Side-chain swaps in a minibinder against a Paenibacillus phage portal protein

The target is a phage portal protein from Paenibacillus, possibly a single domain of it: MKLYPASIGVVNVEEIKQGIAKRLKELFPAASVYTEQVEQGFTKPAFFVRQTEGAQKHVMNRRYIRTGTFDIAYFPVPGSSQLIRDCETVRDTLYERLELIPWEGHTYRSSGMRYTLADNVLHFYVSFEVHVMRPKEAVPTMRNLVQEEHIRHD

The starting minibinder is: DDDVEEALERMRGMSPADRRRYAERRLRRARRRGDSPQTLSLYSYLVSMYADKEARERRRRRRRR

A model of the two together, with the target as the first chain:
Amino acid sequence: MKLYPASIGVVNVEEIKQGIAKRLKELFPAASVYTEQVEQGFTKPAFFVRQTEGAQKHVMNRRYIRTGTFDIAYFPVPGSSQLIRDCETVRDTLYERLELIPWEGHTYRSSGMRYTLADNVLHFYVSFEVHVMRPKEAVPTMRNLVQEEHIRHD
Amino acid sequence: DDDVEEALERMRGMSPADRRRYAERRLRRARRRGDSPQTLSLYSYLVSMYADKEARERRRRRRRR
Repeated sequence: MKLYPASIGVVNVEEIKQGIAKRLKELFPAASVYTEQVEQGFTKPAFFVRQTEGAQKHVMNRRYIRTGTFDIAYFPVPGSSQLIRDCETVRDTLYERLELIPWEGHTYRSSGMRYTLADNVLHFYVSFEVHVMRPKEAVPTMRNLVQEEHIRHD
Repeated sequence: DDDVEEALERMRGMSPADRRRYAERRLRRARRRGDSPQTLSLYSYLVSMYADKEARERRRRRRRR
């Protein structure tokens, strides 16, 4: 897969992961949230957030769709008689509250959600599609502006 | 439960590569002991997370020169 230099003015997957983490801390202030590395002792209940898949598809001209899927693993307090009910409540809350993820002036809309609940661990999978635009080459600006104005954005 | 907490404490200060290797050792031990499926899942998740970070750091090092 060849990646064009789309880093300029383009939202990346790490920003979505941070937005998810922030939302989880807001929704579940009593839970710990881990995104990359556990730097201190582990406490339950806990969320782990990790990207499992990513892809990029060319759509038209300089437009691409970048997709990413995140595994949000919830580890409930062990030994609770309400452990399954707790996981089910978390699942339902995530279905409701992860549709839109704000981060630093952007809002990311999920394109799909699913879950598994096994072995007392909830795995909640949320996917995002982000439309990105590759920057124009450094060439005569006026000619590029005329070509760009002829192609409507929106 | 407390096993994973102890493992995390012992990982303090380790590089991602060292944390991955340590988590792999703890996963193997947990399997041998017949620890709960939840404990096995947590160790598996940690191995994956540290492997991802290790790969990212290797790419950054190769690009510094």

All structures and binding effects described here are predicted by computation, not measured.

(1) The first candidate, Leu8Tyr/Arg19His, is predicted to diminish binding relative to the reference, meaning the best design so far and here the starting sequence. The swaps put a larger, aromatic side chain in binder helix 1 and remove a positive charge from helix 2. Neither design is placed reliably on the target, so contacts cannot explain the result.

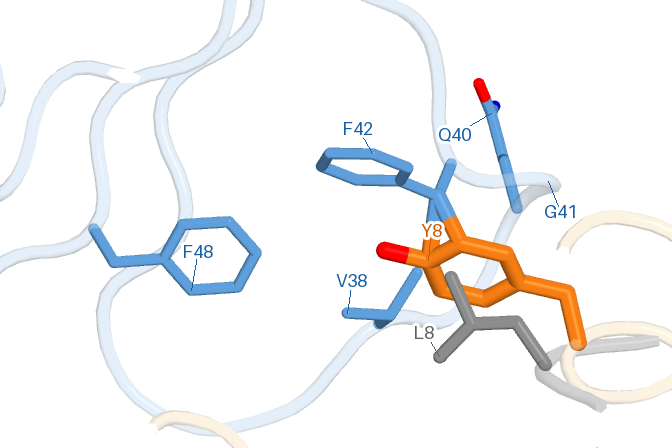
Leu8Tyr is shown with the old side chain in gray, the new one in orange, and target Val38, Gln40, Gly41, Phe42 and Phe48 in blue. Here and below, any dashes link polar atoms that lie close in one sampled model; the discussion ignores those that don't recur across predictions.

(2) Leu42Asp is predicted to diminish binding. A hydrophobic side chain in binder helix 3 becomes short and negatively charged. Aspartate is costly to bury and a poor helix former, and either property could matter, but the binding position remains too uncertain to tell.

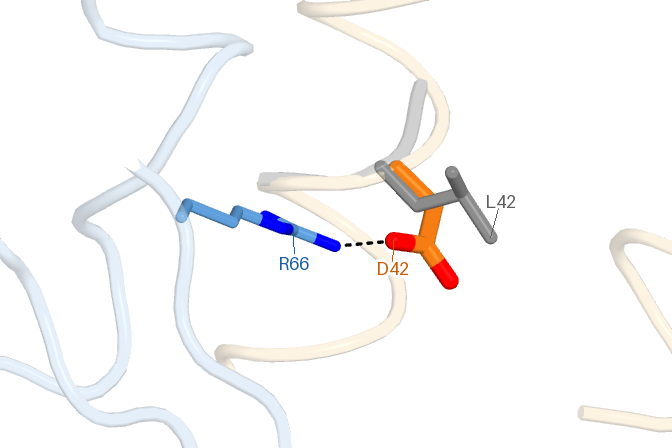
Leu42Asp is shown with target Arg66, the old binder being laid onto the new pose.

(3) Together, Leu42Asp/Met49Leu are predicted to diminish binding. Adding a second helix 3 swap, from flexible methionine to branched leucine, does not rescue the aspartate design. There are still no dependable contacts to interpret, and the starting sequence remains the reference.

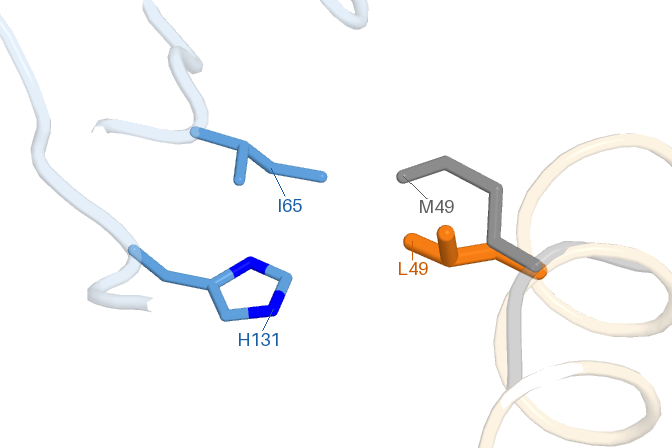
Met49Leu appears with target Ile65 and His131, with the old binder superimposed on the new pose.

(4) Leu8Thr is predicted to leave binding about the same. Threonine makes this helix 1 position smaller and more polar. Because neither design has a well-defined position on the target, the result says little about what the site would need in a formed interface. The swap is not kept.

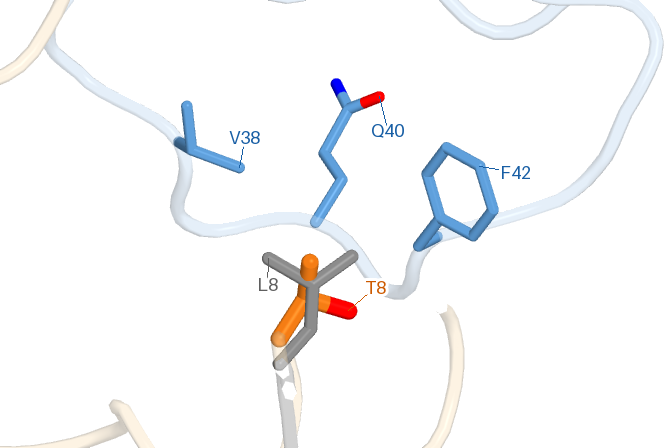
Leu8Thr is drawn with target Val38, Gln40 and Phe42.

(5) With Arg56Lys, predicted binding is essentially unchanged. The swap preserves a long, positively charged side chain in binder helix 3, which may be why it matters little. The placement of the binder is still unresolved, and the reference stands.

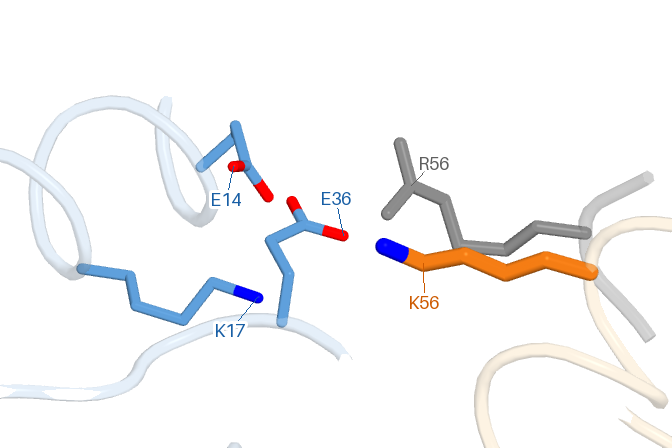
Arg56Lys is shown with target Glu14, Lys17 and Glu36.

(6) Pro37Ala is predicted to boost binding greatly. The binder now takes a well-defined position, in which Ala37, near the start of helix 3, rests against target Asp119. That small contact seems insufficient to explain so large a gain. Alanine also restores a backbone NH and removes the constraint of the proline ring, which may let this end of the helix settle more easily against the target. This candidate becomes the reference.

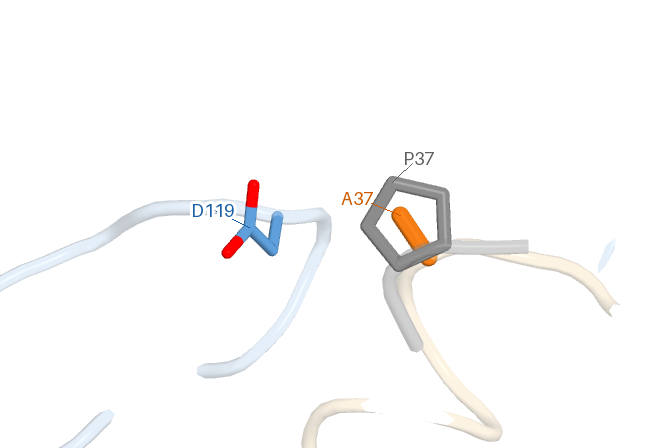
Pro37Ala is shown beside target Asp119.

(7) The pair Leu8Tyr/Gln38Lys is predicted to diminish binding sharply, and the binder loses its defined placement. In the reference, binder Leu8 lies against target Tyr34 and Phe42. Binder Gln38, in helix 3, touches target Phe75 and Val121 and hydrogen-bonds to target Lys44 and the backbone of Pro76 and Asn120. A glutamine amide both donates and accepts hydrogen bonds, whereas lysine only donates and would bring a like charge toward target Lys44. This is a plausible cause, although the tyrosine may also contribute.

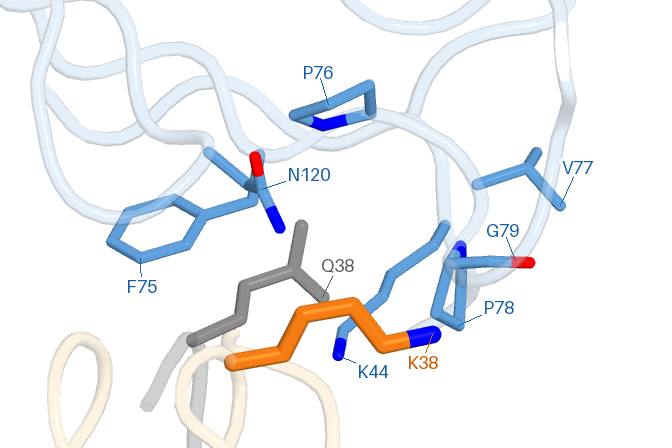
Gln38Lys is laid onto the earlier design's pose, among target residues including Lys44, Phe75, Pro76 and Asn120.

(8) On its own, Met49Leu is predicted to diminish binding greatly. Both side chains contact target Arg50, and the candidate even adds a contact from binder Leu8 to target Val38 and a hydrogen bond from binder Arg19 to target Gln37. The contacts therefore do not account for the loss. One possibility is that unbranched methionine follows this surface better than leucine can. Methionine stays.

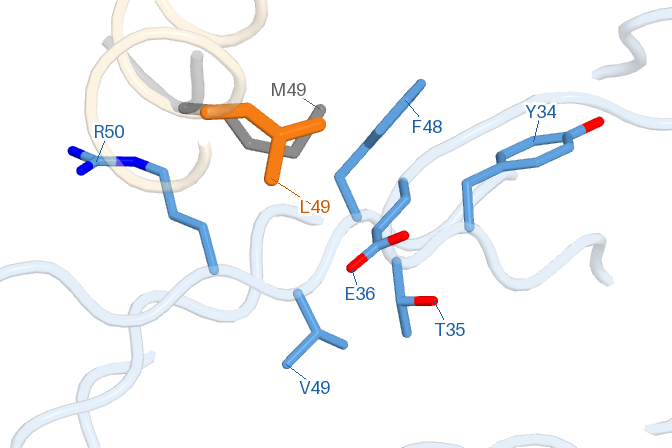
Met49Leu is drawn with target Tyr34, Thr35, Glu36, Phe48, Val49 and Arg50.

(9) Tyr50Phe is predicted to boost binding. The tyrosine in binder helix 3 only grazes target Tyr34 and Glu36, while phenylalanine sits against Glu36. Elsewhere, binder Arg19 gains a salt bridge to target Glu39, and binder Lys53 loses its salt bridge to target Glu36. Removing the hydroxyl may let the ring fit more closely against this target loop, though the exchange of salt bridges could also play a part. The swap is carried into the new reference.

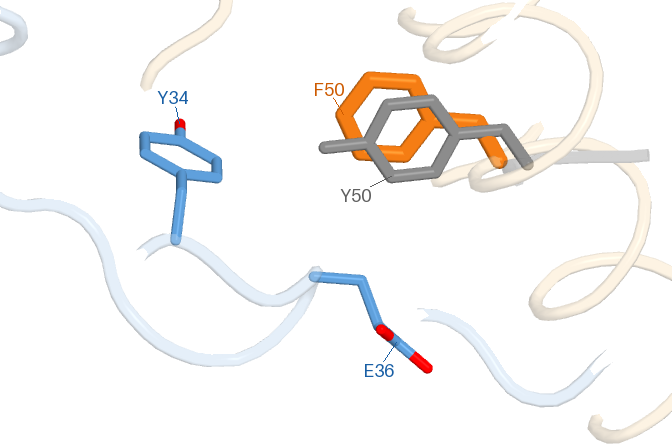
Tyr50Phe appears with target Tyr34 and Glu36.

(10) Predicted binding diminishes steeply with Asp52Ser. The aspartate in binder helix 3 forms a salt bridge with target Arg50, whereas the shorter, neutral serine makes only marginal contact with target Arg50 and Gln51. The salt bridge between binder Arg12 and target Glu39 also disappears. The simplest inference is that a negative charge opposite target Arg50 helps hold the helix in place, and the reference keeps its aspartate.

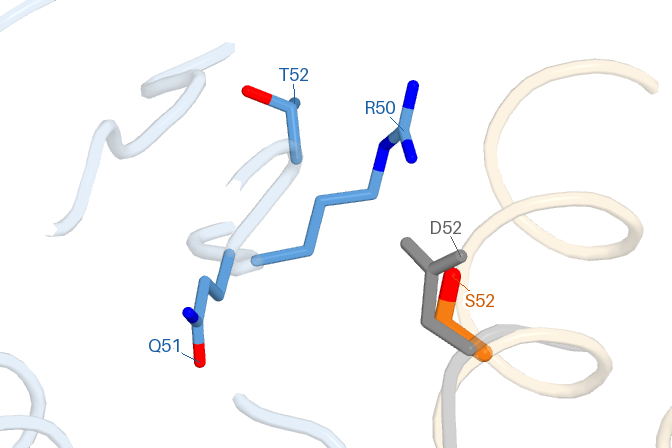
Asp52Ser is shown with target Arg50, Gln51 and Thr52.

(11) Val4Pro, in binder helix 1, is predicted to diminish binding strongly. Proline touches target Phe42 as valine does, but binder Arg12 loses its salt bridge to target Glu39 and binder Met49 loses contact with target Thr35. These distant changes suggest that the rigid proline alters the start of the helix or the seating of the binder. Keeping a local contact does not by itself make a swap harmless.

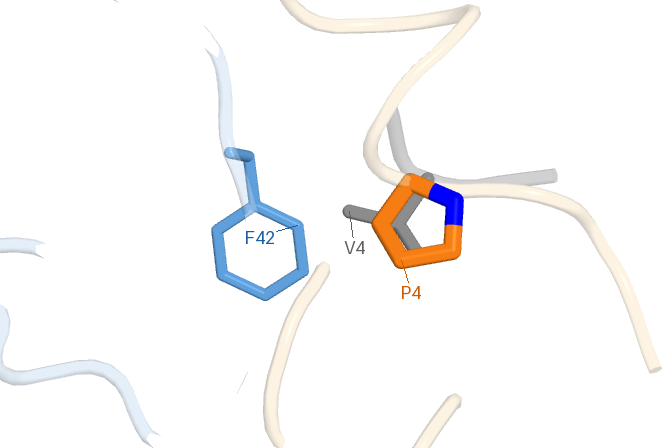
Val4Pro is drawn next to target Phe42.

(12) The candidate Arg19Asn/Phe50Ser is predicted to diminish binding by a wide margin. In the reference, binder Arg19 pairs with target Glu39 and binder Phe50 lies against target Glu36, and neither shorter replacement keeps a consistent target contact. Binder Arg12 also loses its salt bridge to target Glu39, and a new contact between binder Leu8 and target Val38 does not compensate. The binder probably loses much of its hold on this acidic loop, but the share due to each swap is unknown.

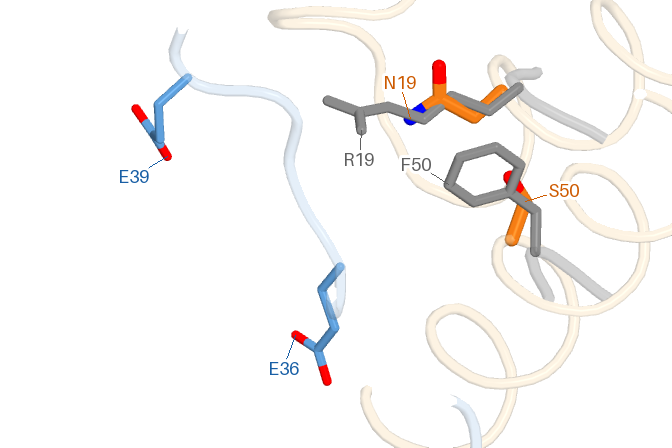
Arg19Asn/Phe50Ser is shown with target Glu36 and Glu39.

(13) Gln38His/Tyr45Trp is predicted to diminish binding severely, leaving no reliable binding position. Binder Tyr45, in helix 3, nestles among target Phe48, Arg50, Asp71, Ala73 and His123, all on strands, and hydrogen-bonds to the backbone of Phe48, Arg50 and Asp71. Tryptophan is bulkier and lacks the hydroxyl. Histidine at binder position 38 may likewise fail to reproduce the hydrogen bonds of glutamine to target Lys44 and the backbone of Pro76 and Asn120. Either swap, or both, could be responsible.

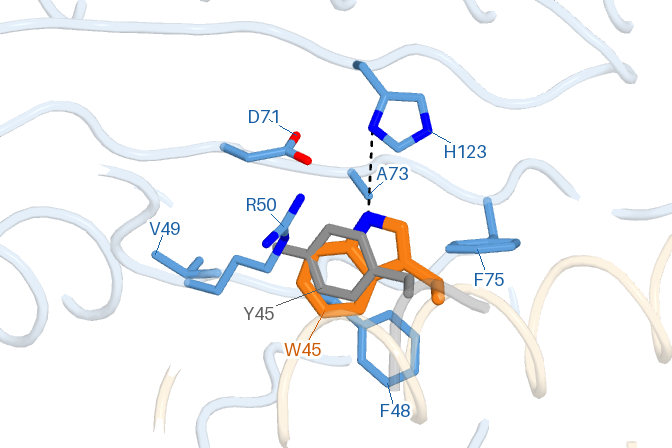
Tyr45Trp appears among target Phe48, Val49, Arg50, Asp71, Ala73, Phe75 and His123.

(14) With Leu42Phe, binding is predicted to diminish greatly. Binder Leu42 fits against an aromatic cluster formed by target Phe42, Phe48 and Phe75, and with phenylalanine in its place the binder no longer docks in a defined way. The ring is probably too large or rigid for the space. Together with the less informative aspartate result in candidate 2, this suggests that the site needs both hydrophobic character and a leucine-like shape.

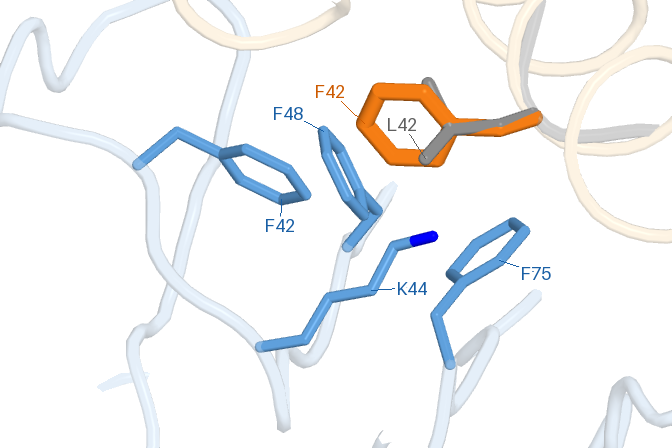
Leu42Phe is overlaid on the earlier design's pose, with target Phe42, Lys44, Phe48 and Phe75.

(15) Ala37Pro, which restores the starting residue, is predicted to diminish binding. Proline still contacts target Asp119, and binder Arg19 gains a hydrogen bond to the backbone of target Glu36, so the contacts offer no clear cause. The direction agrees with candidate 6, but the effect is smaller and the binder stays docked. Proline thus seems compatible with the interface when binder Phe50 is present, though perhaps less suited to the local backbone. Alanine is retained.

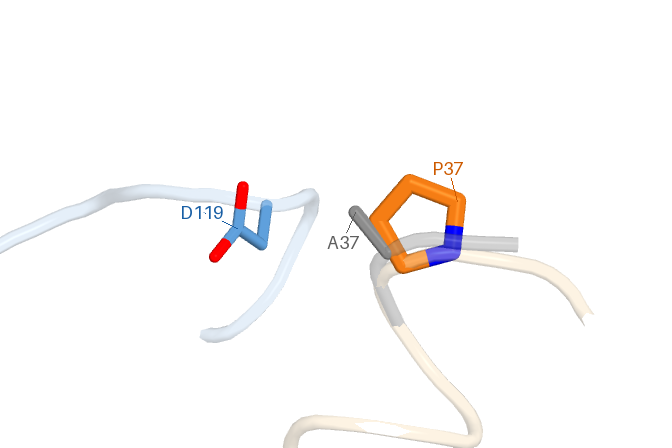
Ala37Pro is drawn with target Asp119.

(16) In combination, Leu8Phe/Asp35Ala are predicted to boost binding. Binder Phe8 keeps the contacts of leucine with target Tyr34 and Phe42 and also reaches target Phe48. Binder position 35, in a loop, has no persistent target contact before or after. Elsewhere, binder Gln38 gains packing against target Asn120, binder Glu5 leaves target Phe42, and binder Arg12 trades its packing and salt bridge with target Glu39 for contact with Gln40. Fuller coverage of the aromatic patch, without the polar hydroxyl that tyrosine brings, is a reasonable explanation, but the effect of Asp35Ala cannot be separated from it. Both swaps enter the reference.

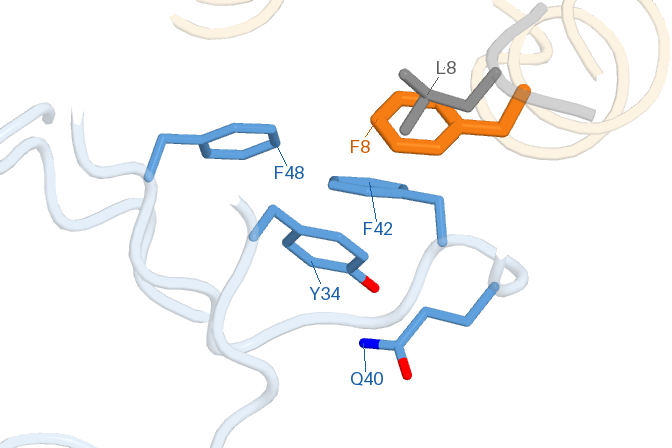
Leu8Phe is shown with target Tyr34, Gln40, Phe42 and Phe48.

(17) Pro16Ala/Arg60Ala is predicted to boost binding. Position 16, in binder helix 2, makes no lasting target contact as either residue. Binder Arg60, in helix 3, touches target Asp154 and forms a salt bridge with it, and alanine gives up both interactions. The contacts do not explain the gain. Alanine may suit the binder's helices, and a salt bridge to the very end of the target chain may be worth little, but neither swap is tested alone. Both are kept.

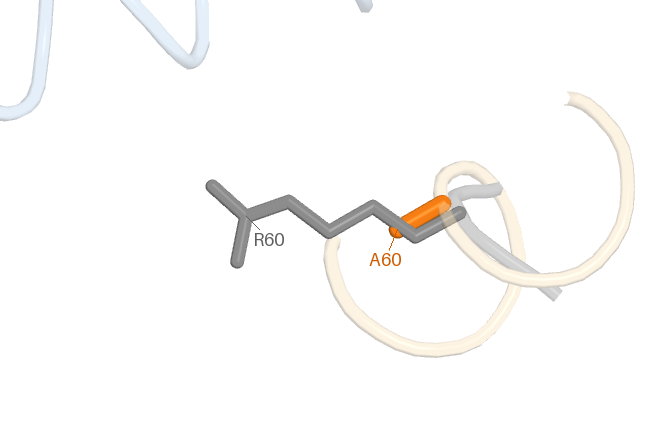
Arg60Ala is shown with the old binder laid onto the new pose and no target residue near enough to draw.

Candidate 17 is the best design overall and is predicted to bind far better than the starting minibinder. It carries Leu8Phe/Pro16Ala/Asp35Ala/Pro37Ala/Tyr50Phe/Arg60Ala, and its sequence is: DDDVEEAFERMRGMSAADRRRYAERRLRRARRRGASAQTLSLYSYLVSMFADKEARERRARRRRR

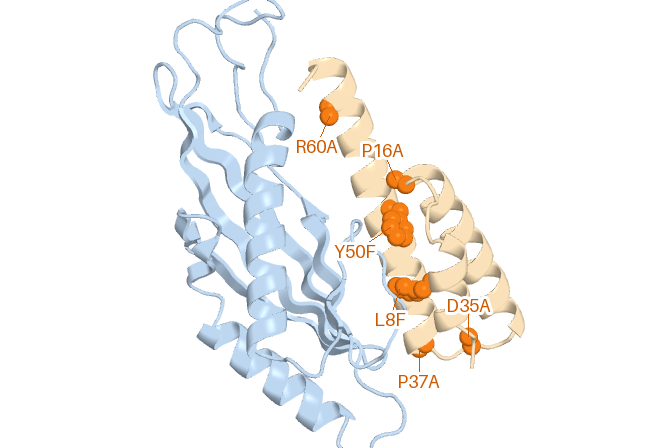
The whole final complex is shown with the target in pale blue, the binder in pale orange, and the side chains that differ from the start as orange spheres.

Against this target, the predictions favor an interface built on binder helix 3. Its core is an amide at Gln38 for target Lys44 and the nearby loop backbone, a medium-sized aliphatic side chain at Leu42 for target Phe42, Phe48 and Phe75, and a hydroxyl-bearing ring at Tyr45 for the target strands. The case for Gln38 and Tyr45 rests on contacts and paired swaps. Single swaps support Leu42, a flexible Met49 and an acidic Asp52 beside target Arg50, Ala37 against target Asp119, and Phe50 against target Glu36.

Around this core, the favored design covers the target's aromatic patch with the nonpolar binder residues Val4 and Phe8, and pairs binder Arg19 with target Glu39. The salt bridges made by binder Arg12, Lys53 and Arg60 appear expendable, since each is lost in an improved candidate. Alanine is accommodated at binder positions 16, 35 and 60, where it makes no consistent target contact. The predictions disfavor proline at binder positions 4 and 37, aspartate or phenylalanine at 42, leucine at 49, loss of the charge at 52, and the paired swaps that replace Gln38 and Tyr45 or shorten Arg19 and Phe50.